Fitting a nanobody to a helical patch on a DUF4440 protein

A surface of small and medium hydrophobic side chains, interspersed with charges, poses a particular chemical problem: a binder must cover the nonpolar groups without depriving the charged ones of water or hydrogen-bond partners. Such a site, largely helical, lay on the target considered here, a DUF4440 domain-containing protein from Pseudomonadota.

Target sequence: MMSDTETTVRSLYAALERGDAAAALALFDPHIKWTEAKSSPYYQGTVEGVDAVVKTVLEPIANDFDKFVIEPVQFVTESDRCAAFGLYSGPVRATGRHLEADFVHLWTVRDGRLTSFRQYTDGAAWIEAFAKR

Starting nanobody sequence: QVQLVESGGGLVQPGGSLRLSCAASRSILNPLYVGWYRQAPGKERESVASHFVTDFITYADSVKGRFTISRDNAKNTVYLQMNSLKPEDTAVYYCTTLDDDDAKMSWGQGTQVTVSS

Predicted starting complex, target first:
């Protein structure tokens, strides 16, 4: 039986896959804390709020990739936390190189809303995909 | 909670154009998100166009280059300009907004668009 925590996290990935911005944003706590991996081109420390996530992460990703695929393949859930394991893939517009990078997304859920995000990812894959000659 | 009312739907021939309007019952100064969705008979509601508070705009692949979302904040109105309409665009079109006060989605009642010979 899947927990309410994991159901919330899976709902986010389902919304992202179908391009449903309203459903995805409705899952975020208004004060969500968001931390990208330090090796990510989108790292800006911990940012807070849906507006900041859109501006510093979602919009830059949409600008940098033709198609950016986020494919979760495994979930490990305990209490109010859920780790989603998966693969990023997609062609980088500026370099023409194909990103393929493992990720772990650590989510915290409270009252049916995503309250925090922490990313771990294959930094070498990101650096190589975005490198210019 | 904002009340949203769509208008501008109707019957149109393939290749035609329509402009949908979405009027809000009160001022929407800077909603986190406004968007257009559609639902065809027997299908799930799907996103058509999205306009974020940052002026970041996205479109479903099936409508890119044909549909344009815009806002007129002075009139509390969101628009969807639909050009080069196809039979597969037939659906009830809904506007929606995410209010930053309570982070709740508001939906209109919908307006029917029918594209048929």

No binder was made or assayed; all structures and binding effects were computed. Numbering runs sequentially along each chain rather than by an antibody scheme, and residues belong to the binder unless assigned to the target.

At the outset, Y33 in the first binding loop, CDR1, rested on target A21, A22 and L25, while framework Y37 hydrogen-bonded to target D20. CDR2 and CDR3 supplied the remaining contacts. Each candidate was compared with the incumbent, the best design up to that point.

The F52I/T54E candidate's predicted grip on the target was far looser than before. In CDR2, F52 had covered target A21, L25 and V54, and T54 had leaned on target K55. Glutamate might in principle have paired with that lysine, but no reliable bound arrangement emerged.

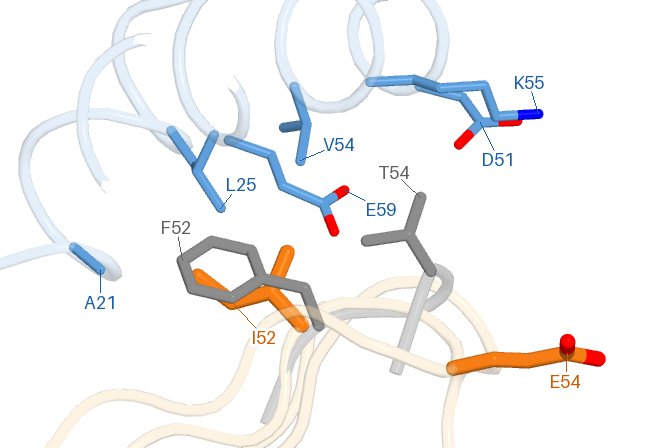
F52I and T54E are overlaid on the earlier pose near target A21, L25, V54 and K55, with old side chains gray, new ones orange and target residues blue. Dashes in these pictures mark polar contacts in a single prediction; only those that persist from model to model count as bonds in the text.

Put simply, F52I with T54V was predicted to make the binder stick much less tightly. Valine kept threonine's branched shape while giving up its hydroxyl, yet this complex was also uncertain. Added charge could therefore not explain both losses.

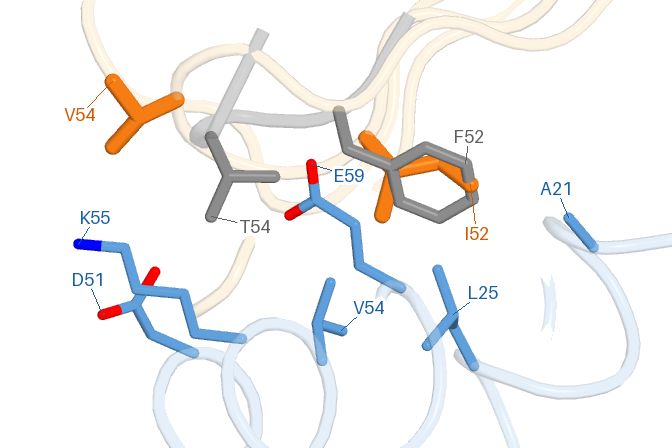
F52I and T54V are shown beside target A21, L25, V54 and K55.

Candidate F56H/M105V behaved in the model as a severely compromised binder. F56 had lain against target E59 and A62, and M105 in CDR3 against target A22. A more polar ring and a shorter chain may have weakened both contacts, although there was no dependable structure to confirm it.

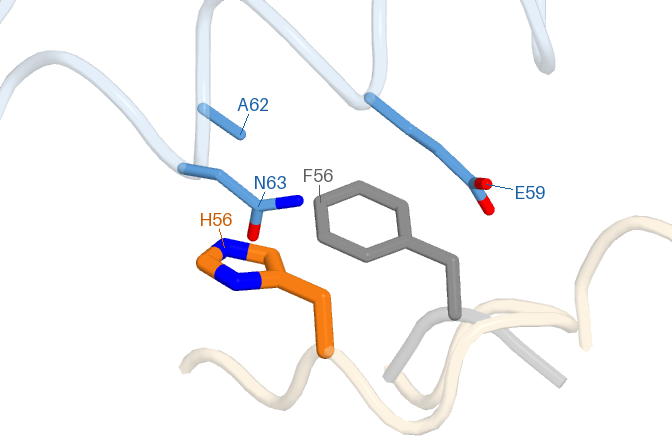
F56H is shown with target E59, A62 and N63.

The effect of F56N with L98V was to lower predicted affinity sharply. Asparagine removed the ring beside target E59 and A62, and valine shortened the CDR3 side chain that had reached target L25. Lost nonpolar surface was a plausible cause, but the binder could not be placed with confidence.

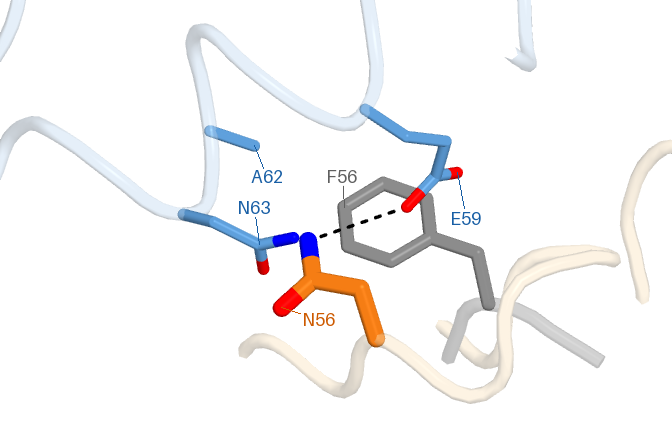
F56N appears beside target E59, A62 and N63.

With F52M and T54S, the modelled grip was much looser. Flexible methionine replaced the ring over target A21, L25 and V54, and serine removed a methyl group beside target K55. Even these fairly conservative mutations left the binding geometry unresolved.

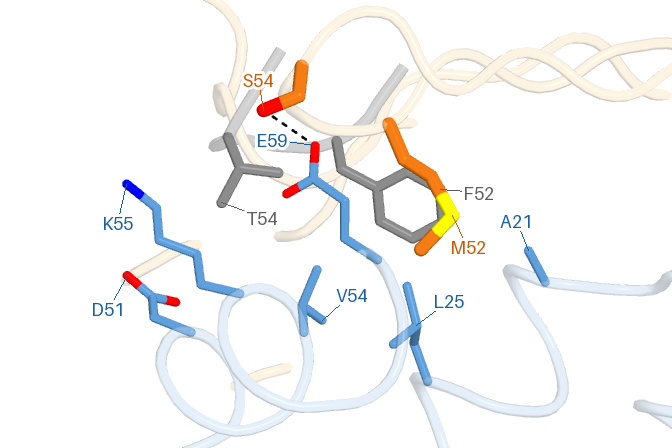
F52M and T54S are drawn with target A21, L25, V54 and K55.

Together, F52I, V53S and T58I were predicted to make the binder stick more tightly, and all three were carried forward. I52 retained the contacts with target A21, L25 and V54. Where V53 had only grazed target D51, S53 formed a hydrogen bond, a hydroxyl being a natural partner for a carboxylate. I58 brushed target A21, whereas threonine had made no lasting contact.

Elsewhere, L32, F56 and L98 gained packing on target L25, L58 and A26, respectively, while T54 left target K55 and Y37 lost a hydrogen bond to the backbone of target A22. Isoleucine was evidently acceptable at position 52, suggesting that its earlier failures depended on the residues around it.

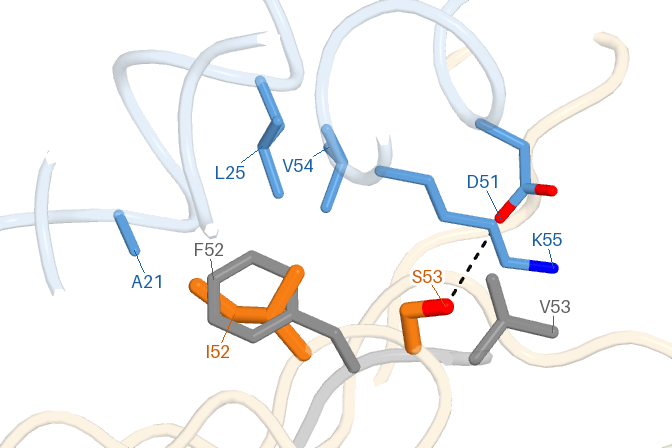
F52I and V53S are shown with target A21, L25, D51 and V54.

Candidate L32Y/A103Y was modelled as a much poorer binder than the new incumbent. L32 had touched target L25 and V50, and A103 had touched target A26. Two large rings may have crowded these sites, though no trustworthy complex was obtained.

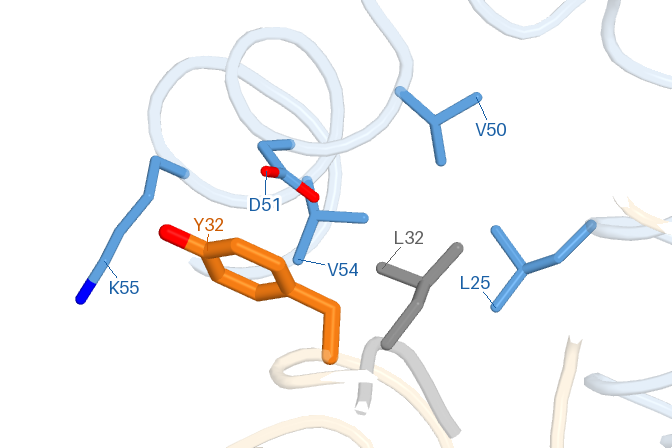
L32Y is shown near target L25, V50 and V54.

Introducing I58W and D101Y lowered computed affinity. Tryptophan traded a glancing contact with target A21 for packing on target G19, while Y101, like the aspartate, only skimmed target P30. Y33 gained target A21 and A103 lost target A26. These contacts did not clearly explain the decline.

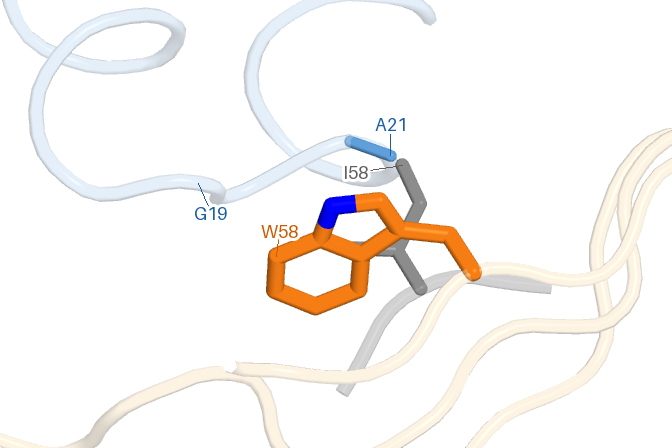
I58W appears with target G19 and A21.

The Y33Q/F56A/D102L candidate's predicted hold was far weaker. It removed one ring from target A22 and L25 and another from target L58, E59 and A62, and altered a residue whose backbone had bonded to target R113. With no credible bound structure, lost packing remained only a likely explanation.

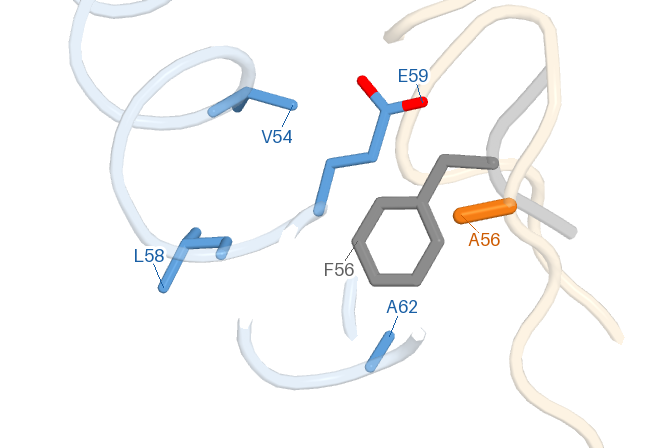
F56A is drawn beside target L58, E59 and A62.

In short, Y33L with D100Y was predicted to make the binder stick far more tightly, and this candidate became the incumbent. D100 had scarcely reached target P30, whereas Y100 lay across target L25, V50, D51 and V54. A broad ring with a polar tip plausibly suited three aliphatic side chains next to an acid.

Meanwhile, position 33 shifted from target A22 and L25 to target A21 and A22. L32 withdrew from target L25 and V50, and I52 from target L25, as though making way for the tyrosine. P31 gained target D51, S53 bonded to target E59, and A103 settled on target P30. Neither mutation was tried alone, so the gain belonged to the pair.

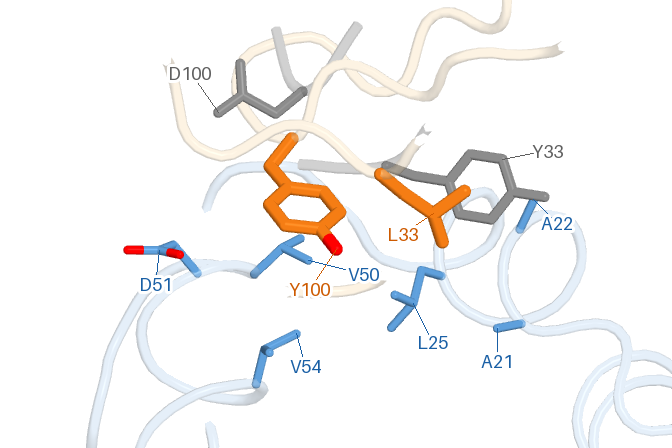
Y33L and D100Y are shown with target A21, A22, L25, V50, D51 and V54.

Candidate Y100M/D101F/A103K behaved as a greatly weakened binder in the prediction. M100 only brushed target P30 and D51, and F101 found no stable partner. K103 kept target P30, reached target R113 and bonded to the backbone of target F28, but these additions apparently could not replace the tyrosine's packing.

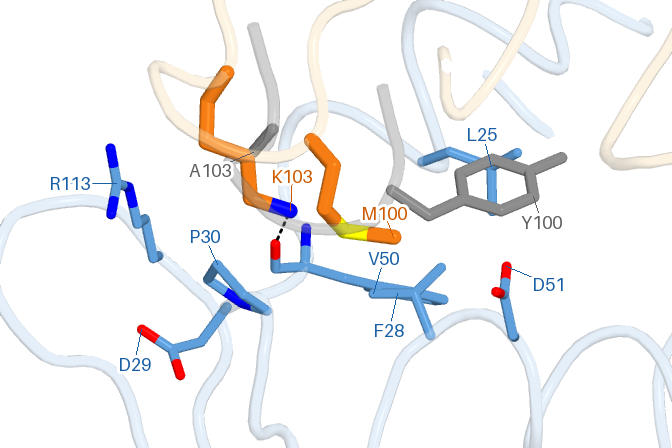
A103K and Y100M appear near target F28, P30, D51 and R113.

Combining D102E with A103W cut predicted affinity steeply. E102 lost faint contacts with target P30 and R113. W103 extended beyond target P30 to target V50 and R113 and added hydrogen bonds, but Y100 lost target L25 and I52 lost target A21. The bulky indole may have gained its contacts by displacing more valuable ones.

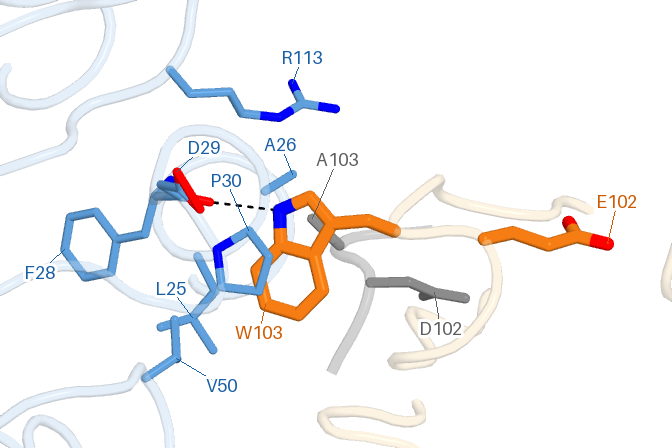
A103W and D102E are drawn with target F28, P30, V50 and R113.

With F56Y and A103L, the computed grip was far looser. Y56 kept phenylalanine's packing partners, and L103 added target F28 and V50 to target P30. However, P31 left target D51 and S53 lost its bond to target E59, again suggesting that bulk at position 103 disturbed the wider fit, although Y56 could have contributed.

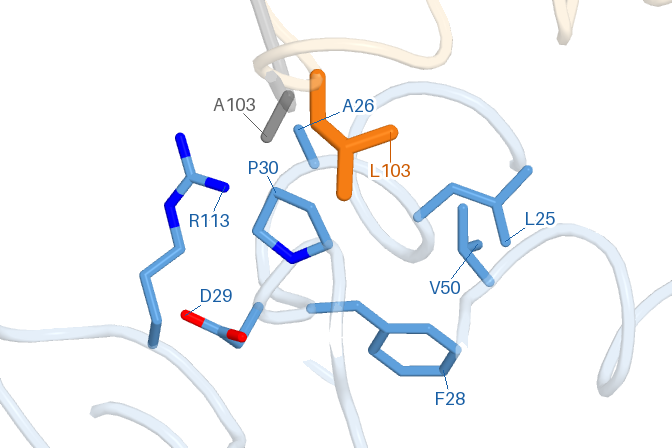
A103L is shown beside target F28, P30 and V50.

Put plainly, F56Y with L98A was expected to make the binder stick much less tightly. Alanine cut back the side chain covering target L25 and A26, while tyrosine added a hydroxyl near target L58, E59 and A62. No convincing pose emerged, and the two effects could not be separated.

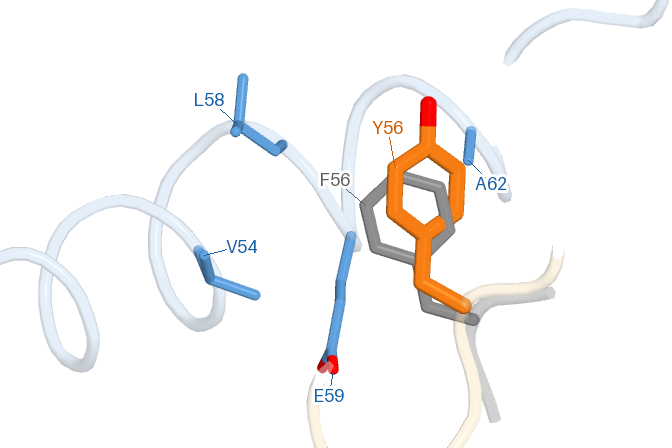
F56Y appears with target L58, E59 and A62.

Candidate S53L/L98I was a markedly inferior binder in the model. L53 exchanged the hydrogen bond to target E59 for packing on target D51, V54 and K55, a mostly charged setting for leucine. I98 moved from target L25 and A26 to target A22, and Y100 also lost target L25. Isoleucine's different branching may have mattered despite its equal size.

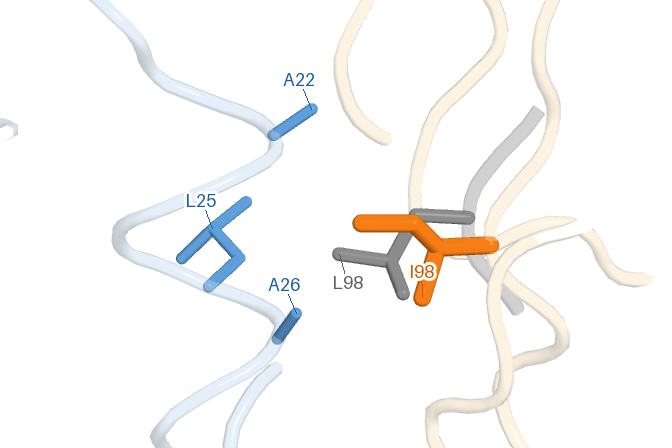
L98I is drawn with target A22, L25 and A26.

The effect of F56L with A103G was to raise predicted affinity, and both mutations entered the incumbent. L56 kept target L58 but released target E59 and A62, while D55 now packed against target E59. G103 exchanged contact with target P30 for a hydrogen bond from its backbone to target R113. Smaller residues may have let both loops settle more comfortably.

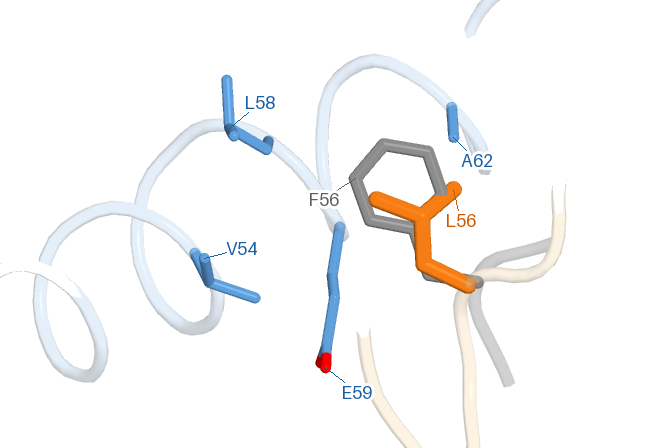
F56L is shown near target L58, E59 and A62.

The D55R/D101S candidate's predicted grip was about as tight as before, and the incumbent stood. Arginine retained contact with target E59 and removed a close pairing of negative charges, while S101 still only grazed target P30. The contacts did not explain why relieving that repulsion brought no gain.

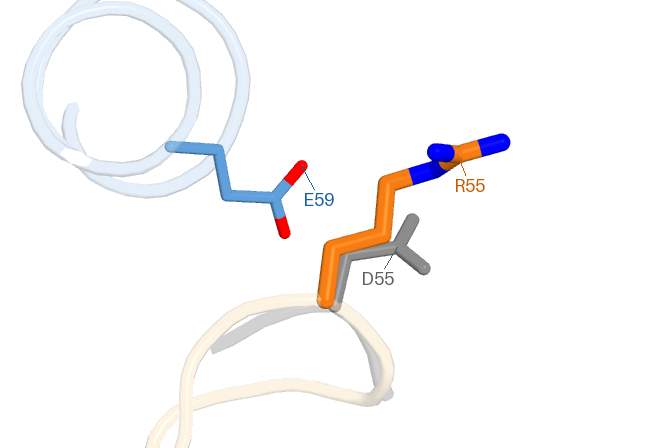
D55R appears beside target E59.

L98F and G103E together were predicted to make the binder stick far less tightly. F98 reached the same target residues as leucine, L25 and A26, but E103 lost the backbone bond to target R113 and found no replacement. P31, S53 and D55 also lost interactions, suggesting that added bulk had shifted the binder.

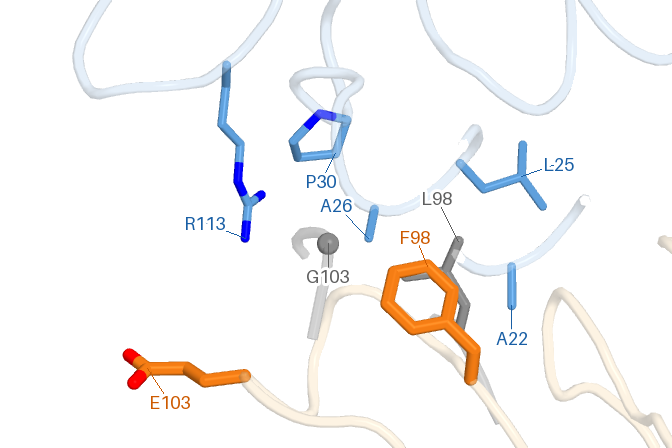
L98F and G103E are shown with target L25, A26, P30 and R113.

The best design overall carried Y33L, F52I, V53S, F56L, T58I, D100Y and A103G. Its interface was modelled confidently, and its predicted binding was far better than that of the starting nanobody.

Final sequence: QVQLVESGGGLVQPGGSLRLSCAASRSILNPLLVGWYRQAPGKERESVASHISTDLIIYADSVKGRFTISRDNAKNTVYLQMNSLKPEDTAVYYCTTLDYDDGKMSWGQGTQVTVSS

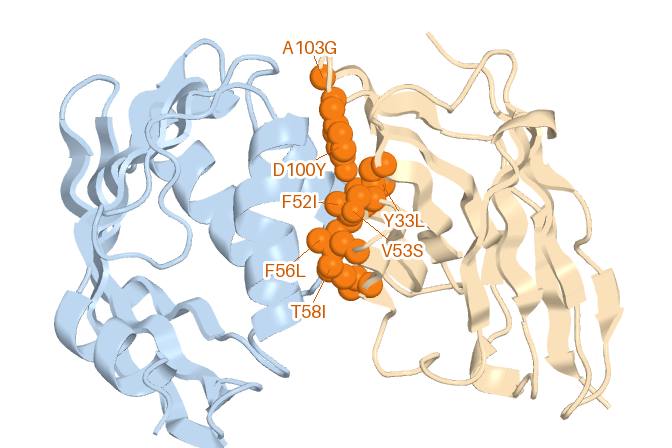
The final complex is shown with the target pale blue, the binder pale orange and side chains that differ from the start as orange spheres.

For this target, the predictions favored a tyrosine at position 100 across target L25, V50, D51 and V54, supported by medium aliphatic side chains: L33 on target A21 and A22, I52 on target A21 and V54, L56 on target L58, and L98 on target L25 and A26. The favored design met charged residues with hydrogen bonds, from Y37 to target D20, S53 to target E59, and the G103 backbone to target R113.

Because mutations came in groups, the cautions were inferences. The predictions argued against large side chains at position 103, against replacing Y100 or L98, and against a hydrophobic residue at position 53. Above all, they disfavored extra local contacts won at the expense of the fit across the rest of the site.